Interviewer: The target is a polyketide cyclase from Pseudomonas taetrolens: MSTEQTASAETHDLIISRVLNASRAALWQAWSEPERLREWWCPKPWTTEVLAFDLQPGGAFHTLMSGPDGQTSDNPGSFLHVIPQSCLVVTSMLTAGWRPATPWLGFTAIITMTDEGTGCRYDVKVMHPDDATRERHEKMGFFEGWNCVIDQLEAFASKPR

The starting minibinder is: SEREEALRRAAALFPDNPAAREEVEEALKSKDPKKRERAREAVRVFAEAMEDGEDPSESDRDFFFLSVLAALESQQ

Predicted starting complex, target first:
């Protein structure tokens, strides 16, 4: 099964579809436990601190990334939809309790996991408010960054506990 | 030249982070064409946004730029 990547100007989406060599349950565990999520969420050697993690619709998803030379990136956001082992929707455009936010690069990501063979089909659809934002995200390296993170997720989730 | 303009824009993107600036400047001069092109595109995106009166934070510039460069290194 091949990897598929798509950019769409009509819907303002960036899409990755990959079959990962890890079980759906292991991928869900890597997402749903903040002490695990921090191990893969951004490209190394950047690190992630999970400041708030309330895994339910309207709950906080707030991370702080730190770079090797003291750089930081504060990323507040929230979960919109949670179906265990199947679907997560996260957004930077709302914070906990459905509070509107105005990030410079606003997006909503739909992540789905479906059993496929001994692995899992991991689909990511990142939606943007307009095509200019979608294009900026792509030109800044969306596919490079997100695929790197997905590689790290796969490696983390495929290891025995 | 086009390279000189990209280097000038890169210096403006990281006024308070010389380590970030150096990594971006190295990427603009990289022998790896994927790295050069990604660096050029990212510099252009942020510089044009700022020239148009938008204000992406330095932390957004640091993260998006440097994490993507890290991602490219991991792909080898």
């Amino acid at each position: 099964m091949s990897t598929e990547q798509t950019a769409s100007a009509e819907t303002h989406d960036l899409i990755i579809s990959r079959v990962l060599n890890a079980s759906r349950a292991a991928l869900w565990q890597a997402w749903s436990e903040p002490e695990r999520l921090r191990e893969w969420w951004c490209p190394k050697p950047w690190t992630t601190e999970v400041l708030a993690f309330d895994l339910q619709p309207g709950g906080a998803f707030h991370t702080l990334m730190s770079g090797p030379d003291g750089q930081t990136s504060d990323n507040p956001g929230s979960f919109l939809h949670v179906i265990p082992q199947s679907c997560l929707v996260v957004t930077s455009m709302l914070t906990a309790g459905w509070r509107p936010a105005t990030p410079w690069l606003g997006f909503t990501a739909i992540i789905t996991m479906t059993d496929e063979g001994t692995g899992c089909r991991y689909d990511v659809k990142v939606m943007h408010p307009d095509d200019a934002t979608r294009e900026r995200h792509e030109k800044m390296g969306f596919f490079e960054g997100w695929n790197c993170v997905i590689d790290q997720l796969e490696a983390f989730a495929s290891k025995p506990r | 030249s086009e390279r000189e303009e990209a280097l000038r824009r890169a210096a403006a993107l990281f006024p308070d982070n010389p380590a970030a600036r150096e990594e971006v400047e190295e990427a603009l001069k990289s022998k790896d064409p994927k790295k050069r092109e990604r660096a050029r595109e990212a510099v252009r995106v942020f510089a044009e946004a700022m020239e148009d009166g938008e204000d992406p934070s330095e932390s957004d510039r640091d993260f998006f730029f440097l994490s993507v460069l890290a991602a490219l290194e991991s792909q080898q």

Designer: All structures and binding changes here are computed predictions, not experimental observations.

Interviewer: What does Phe63His do to the binder?

Designer: It is predicted to diminish binding greatly. Phe63, on helix 4, rests against the target's Trp46, Met65 and Ser73, whereas the histidine variant cannot be placed reliably. A smaller, more polar ring probably suits that largely hydrophobic patch poorly.

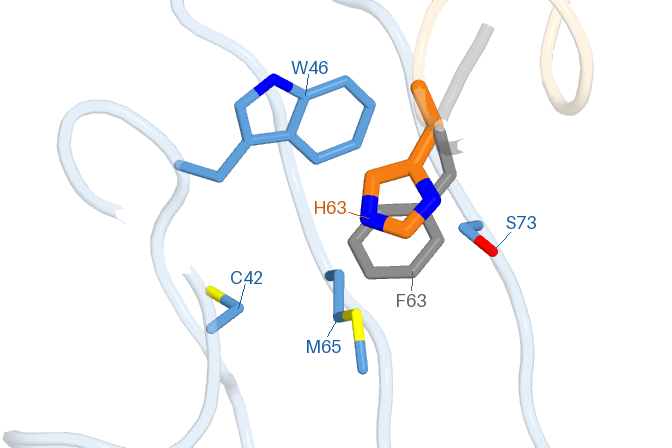
Phe63His near the target's Trp46, Met65 and Ser73, with the old side chain gray, the new one orange and target residues blue. Dashes in these pictures mark polar contacts in a single prediction; the text goes by what most predictions agree on, which may be fewer bonds.

Interviewer: And Ala49Pro, in helix 3?

Designer: That is predicted to impair binding. Alanine only grazes the target's Trp104 and Arg136, and proline makes no lasting contact. The binder's Met50 and Phe64 gain some packing, but its Glu54 loses a hydrogen bond to Trp104 and a salt bridge with Arg136. Proline may distort the helix and displace the following loop.

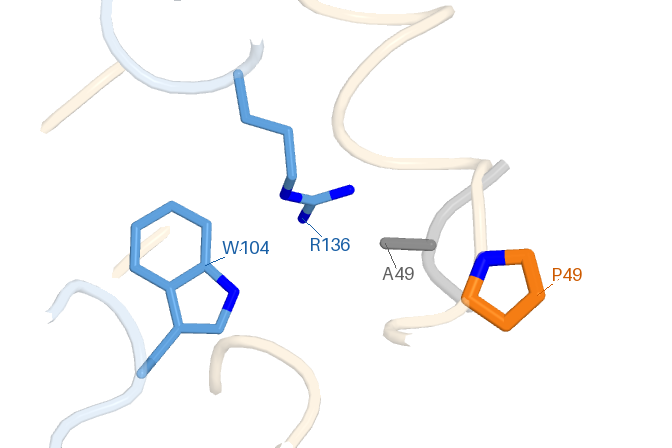
Ala49Pro beside the target's Trp104 and Arg136.

Interviewer: How does Val68Ile fare?

Designer: It is predicted to impair binding severely, leaving the binder's placement uncertain. Val68, on helix 4, lies against the target's Gly141. Glycine allows a close approach, so there may be no room for even one more carbon.

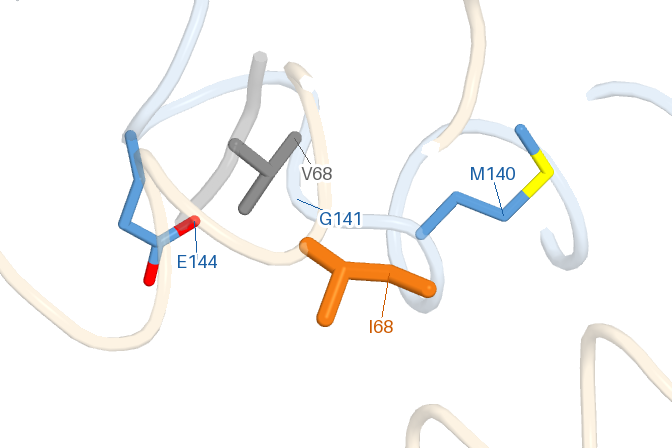
Val68Ile with the target's Met140, Gly141 and Glu144.

Interviewer: What about Asp60Ser, on the same helix?

Designer: The substitution is predicted to diminish binding, and no dependable complex emerges. Asp60 only brushes the target's Trp104, so contacts explain little. Its negative charge might stabilize the start of the helix.

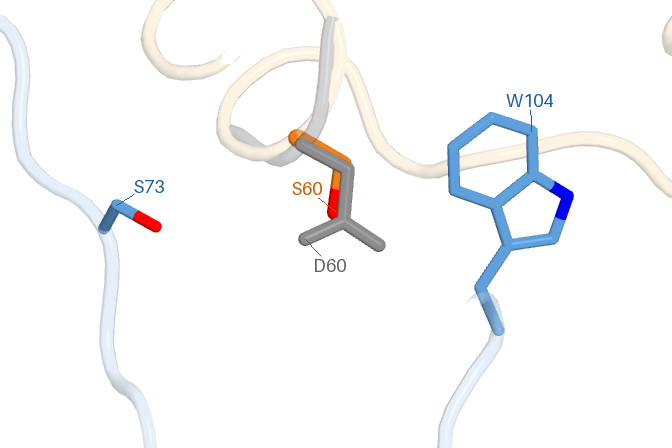
Asp60Ser near the target's Ser73 and Trp104.

Interviewer: Suppose Asn17Glu + Asp60Met + Phe63Trp come together?

Designer: They are predicted to impair binding greatly, with no trustworthy binding arrangement. The binder's Asn17, in a loop, and Asp60 have only glancing contacts, with the target's Gln71 and Trp104 respectively. Tryptophan could crowd the site Phe63 fills, but no single substitution can be blamed.

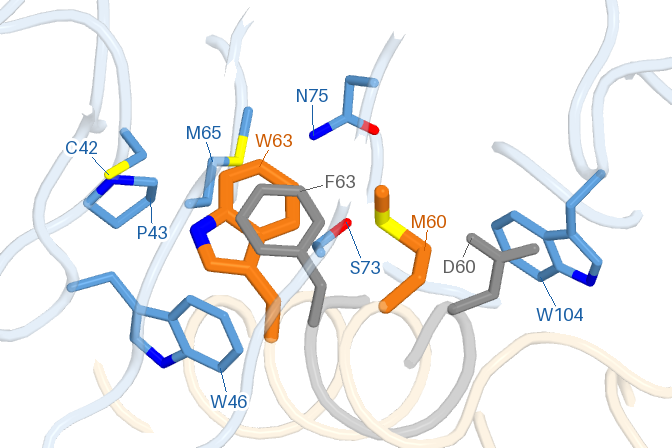
Phe63Trp and Asp60Met among the target's Trp46, Met65, Ser73 and Trp104.

Interviewer: And Val45Glu + Phe46Pro + Asp60Arg?

Designer: This variant is predicted to diminish binding sharply, and its position is unresolved. On helix 3, Val45 touches the target's Arg136, Lys139 and Met140, while Phe46 meets Trp104 and Met140. Burying a charge, swapping a ring for a helix-breaking proline, or reversing the charge at binder position 60 could each contribute.

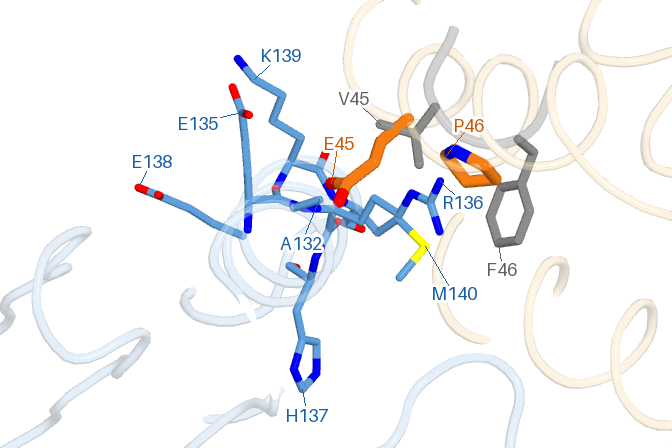
Val45Glu and Phe46Pro, overlaid on the earlier design's pose, near the target's Arg136, Lys139 and Met140.

Interviewer: What happens with Glu23Arg, in helix 2?

Designer: It is predicted to boost binding, and becomes the running best. Glu23 puts a negative charge near the target's Asp69, whereas arginine forms a salt bridge with it. Turning repulsion into attraction apparently outweighs a lost contact between the binder's Val45 and the target's Lys139.

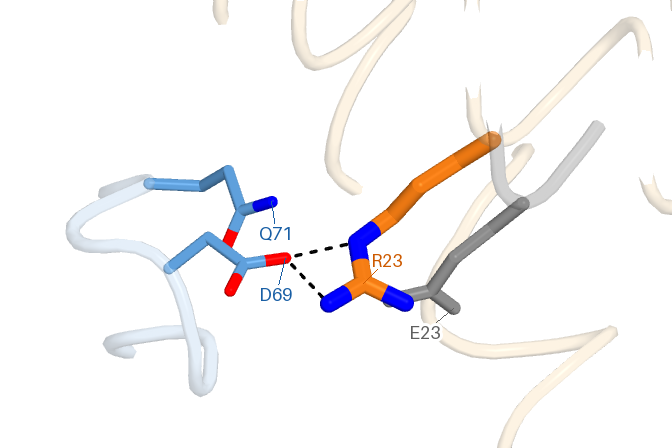
Glu23Arg beside the target's Asp69 and Gln71.

Interviewer: On that background, what of Arg38Lys + Phe64Tyr + Leu72Lys?

Designer: The combination is predicted to impair binding heavily, with no reliable placement. Arg38, on helix 3, hydrogen-bonds to the backbone of the target's Lys139 and pairs with Glu144. On helix 4, Phe64 packs against the target's Leu105 and Met140, and Leu72 against Glu144. Tyrosine's hydroxyl may fit badly in nonpolar surroundings, though the effects cannot be separated.

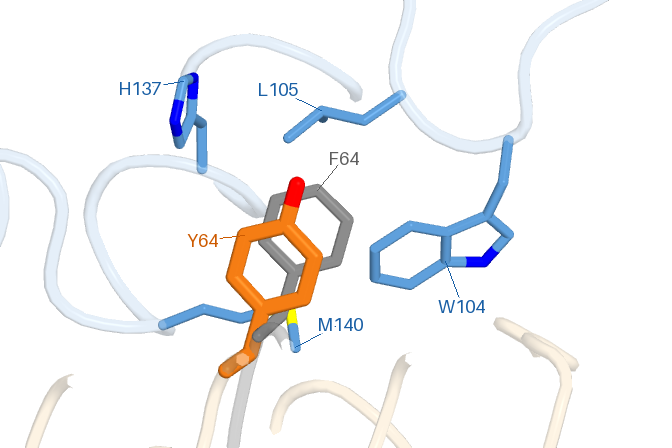
Phe64Tyr among the target's Trp104, Leu105, His137 and Met140.

Interviewer: How about Asp62Asn, in helix 4?

Designer: It is predicted to improve binding greatly, making this the running best. Aspartate rests against the target's Gln71. Asparagine keeps that contact, reaches Trp46 and hydrogen-bonds to the Thr72 backbone. The binder's Ser59 shifts its hydrogen bonding from the target's Thr72 to Ser73 and Asp74, while its Phe63 loses contact with Trp46 and Ser73. An amide can donate a hydrogen bond where a carboxylate cannot, which probably suits this target strand.

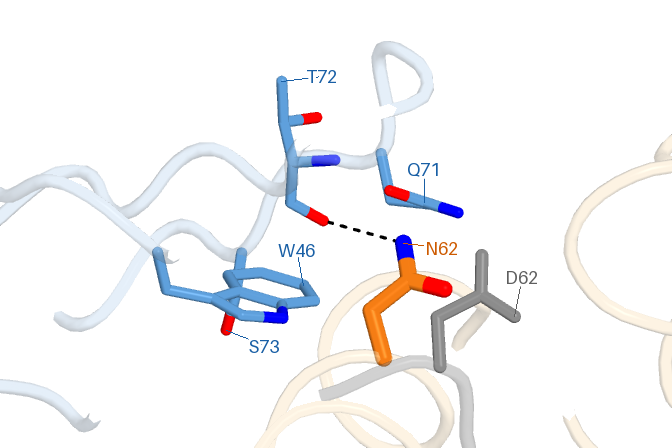
Asp62Asn with the target's Trp46, Gln71, Thr72 and Ser73.

Interviewer: And Pro56Met, in the loop before helix 4?

Designer: That is predicted to diminish binding. Both side chains touch the target's Trp104, and the binder's Val45 regains Lys139. However, the binder's Asn62 and Ser67 lose the target's Trp46, and its Phe64 loses His137. Proline's rigidity may help position helix 4.

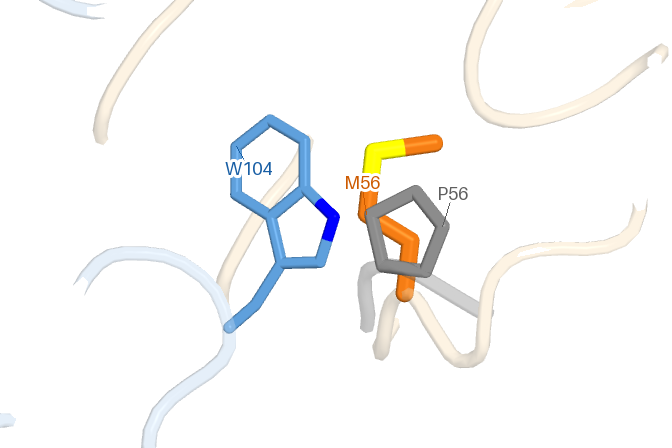
Pro56Met beside the target's Trp104.

Interviewer: What does Leu72Arg do?

Designer: It is predicted to impair binding severely, and the complex becomes uncertain. Leucine packs against the target's Glu144, so an opposite charge might seem attractive, but no dependable salt bridge appears. Compact nonpolar packing may matter more here, consistent with the earlier variant containing Leu72Lys.

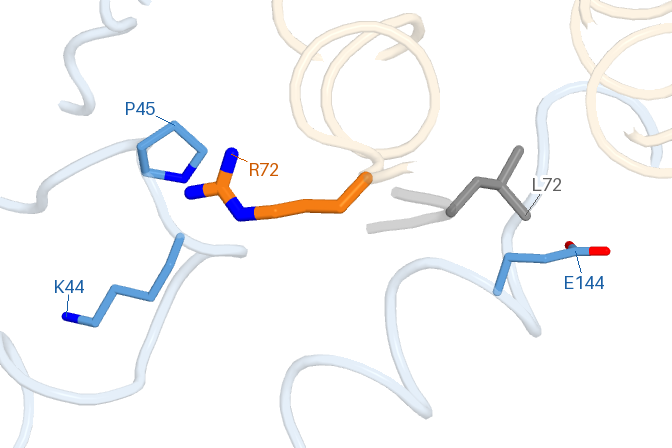
Leu72Arg, overlaid on the earlier design's pose, near the target's Lys44, Pro45 and Glu144.

Interviewer: What comes of Ala19Lys + Arg38Leu + Val45Ile?

Designer: Together they are predicted to boost binding, and all three enter the running best. Lys19, on helix 2, touches the target's Asp69 as alanine does. Leu38 gives up arginine's hydrogen bond and salt bridge but stays against the target's Met140 and Gly141. Ile45 adds the target's Lys139 to valine's contacts with Arg136 and Met140. The binder's Ser59 trades one hydrogen bond to the target's Ser73 for packing. Better hydrophobic coverage around Met140 is plausible, but credit cannot be assigned individually.

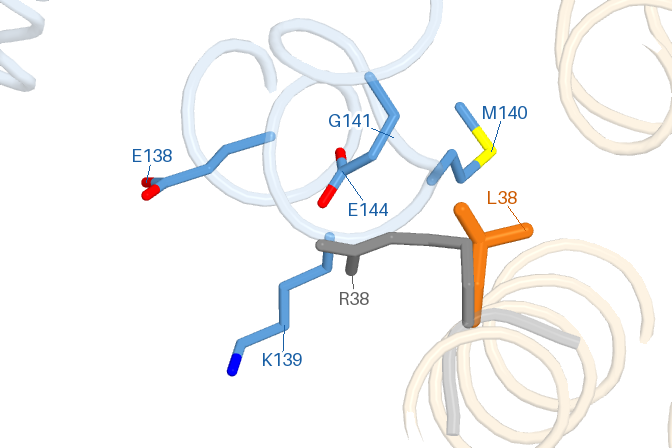
Arg38Leu near the target's Lys139, Met140, Gly141 and Glu144.

Interviewer: And Glu41Asp + Phe46Met + Glu58Ala?

Designer: This set is predicted to diminish binding. Binder position 41 still touches the target's Lys139, and position 58 still skims Thr72. Met46 keeps the target's Met140 but loses Trp104. The binder's Phe64 also loses Trp104, and its Asn62 loses the target's Trp46. Reduced aromatic packing is a possible cause, though not an isolated one.

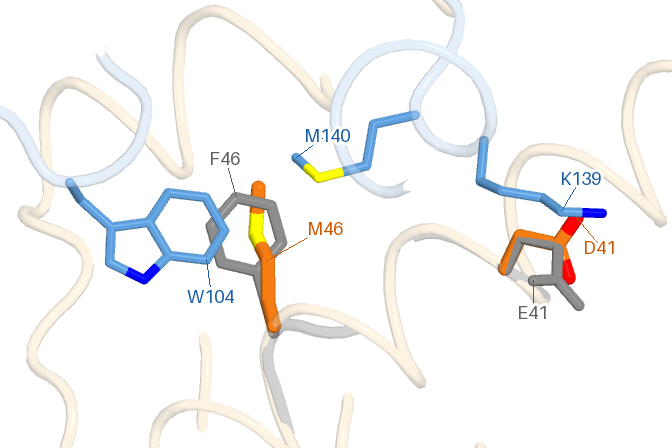
Phe46Met and Glu41Asp with the target's Trp104, Lys139 and Met140.

Interviewer: What about Ser74Gln, near the end of helix 4?

Designer: It is predicted to leave binding essentially unchanged, so the running best stands. Serine hardly reaches the target's Cys148, while glutamine packs against it and hydrogen-bonds to the Lys44 backbone. Such peripheral contacts may only offset the cost of immobilizing a longer side chain.

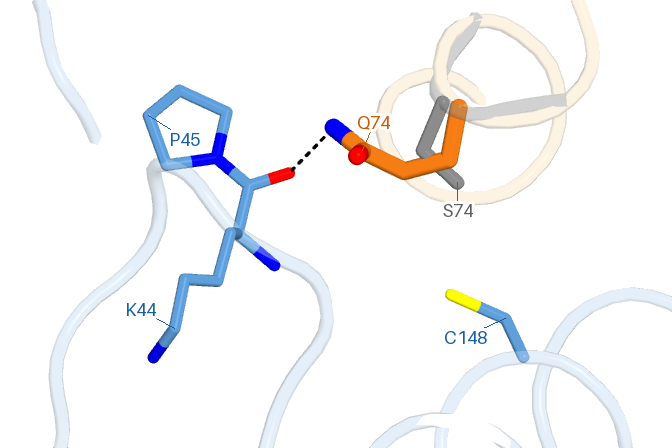
Ser74Gln near the target's Lys44, Pro45 and Cys148.

Interviewer: How does Arg23Leu + Asp60Glu + Phe63His fare?

Designer: It is predicted to impair binding greatly, with no convincing placement. Leucine cannot keep Arg23's salt bridge with the target's Asp69, and the other substitutions alter side chains touching the target's Trp104 and Met65. Phe63His alone is predicted to be very damaging in the starting design, making it a suspect here.

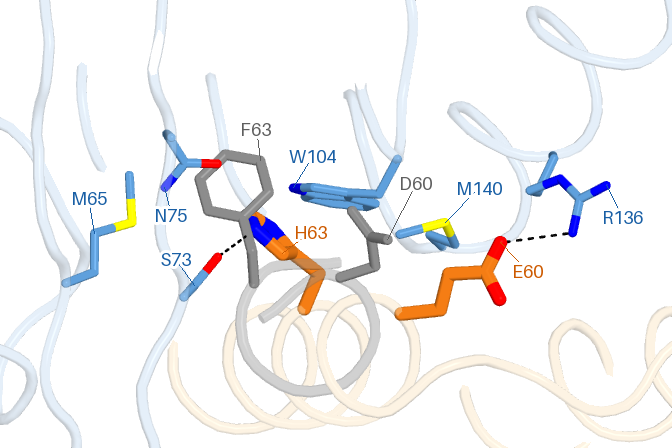
Phe63His and Asp60Glu near the target's Met65, Ser73 and Trp104.

Interviewer: And Asp60Glu by itself?

Designer: It is predicted to make little difference to binding and is not carried forward, which points to the other two substitutions in the previous variant. Glutamate keeps aspartate's charge and contact with the target's Trp104, adding hydrogen bonds to the backbone of Trp104 and Leu105. The binder's Ile45 swaps Lys139 for Trp104, while its Asn62 loses Gln71 and its Phe64 loses Trp104. Gains and losses seem to cancel.

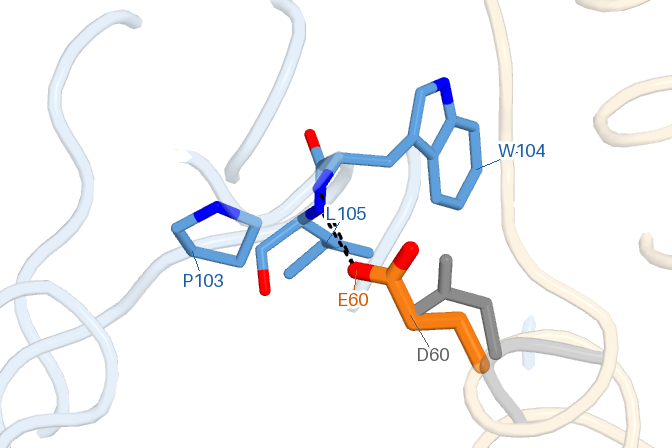
Asp60Glu beside the target's Pro103, Trp104 and Leu105.

Interviewer: Which design comes out best overall?

Designer: The one carrying Ala19Lys + Glu23Arg + Arg38Leu + Val45Ile + Asp62Asn, which is predicted to improve binding greatly over the start and has a confidently modelled interface.

Its sequence is: SEREEALRRAAALFPDNPKARERVEEALKSKDPKKRELAREAVRIFAEAMEDGEDPSESDRNFFFLSVLAALESQQ

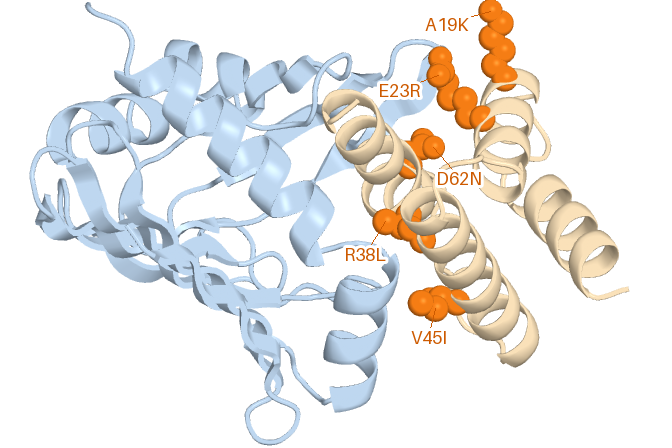
The final complex, with the target pale blue, the binder pale orange and side chains that differ from the start as orange spheres.

Interviewer: What does this target want from a binder?

Designer: The predictions favor hydrophobic coverage of the target's Trp104, Met140 and Gly141, shared among the binder's Leu38, Ile45, Phe46, Pro56, Phe64 and Val68. They also favor the binder's Phe63 against the target's Met65, and its Leu72 against Glu144.

The preferred polar side chains on the binder are arginine at 23 facing the target's Asp69, asparagine at 62 bonding to the Thr72 backbone, and an acidic residue at 60. Glu54's bonds to the target's Trp104 and Arg136 look worth preserving.

The predictions argue against proline in helix 3, losing the loop proline at 56, histidine at 63, extra bulk at 68 and a positive charge at 72. Extra hydrogen bonds, as at 60 and 74, do not by themselves improve predicted binding.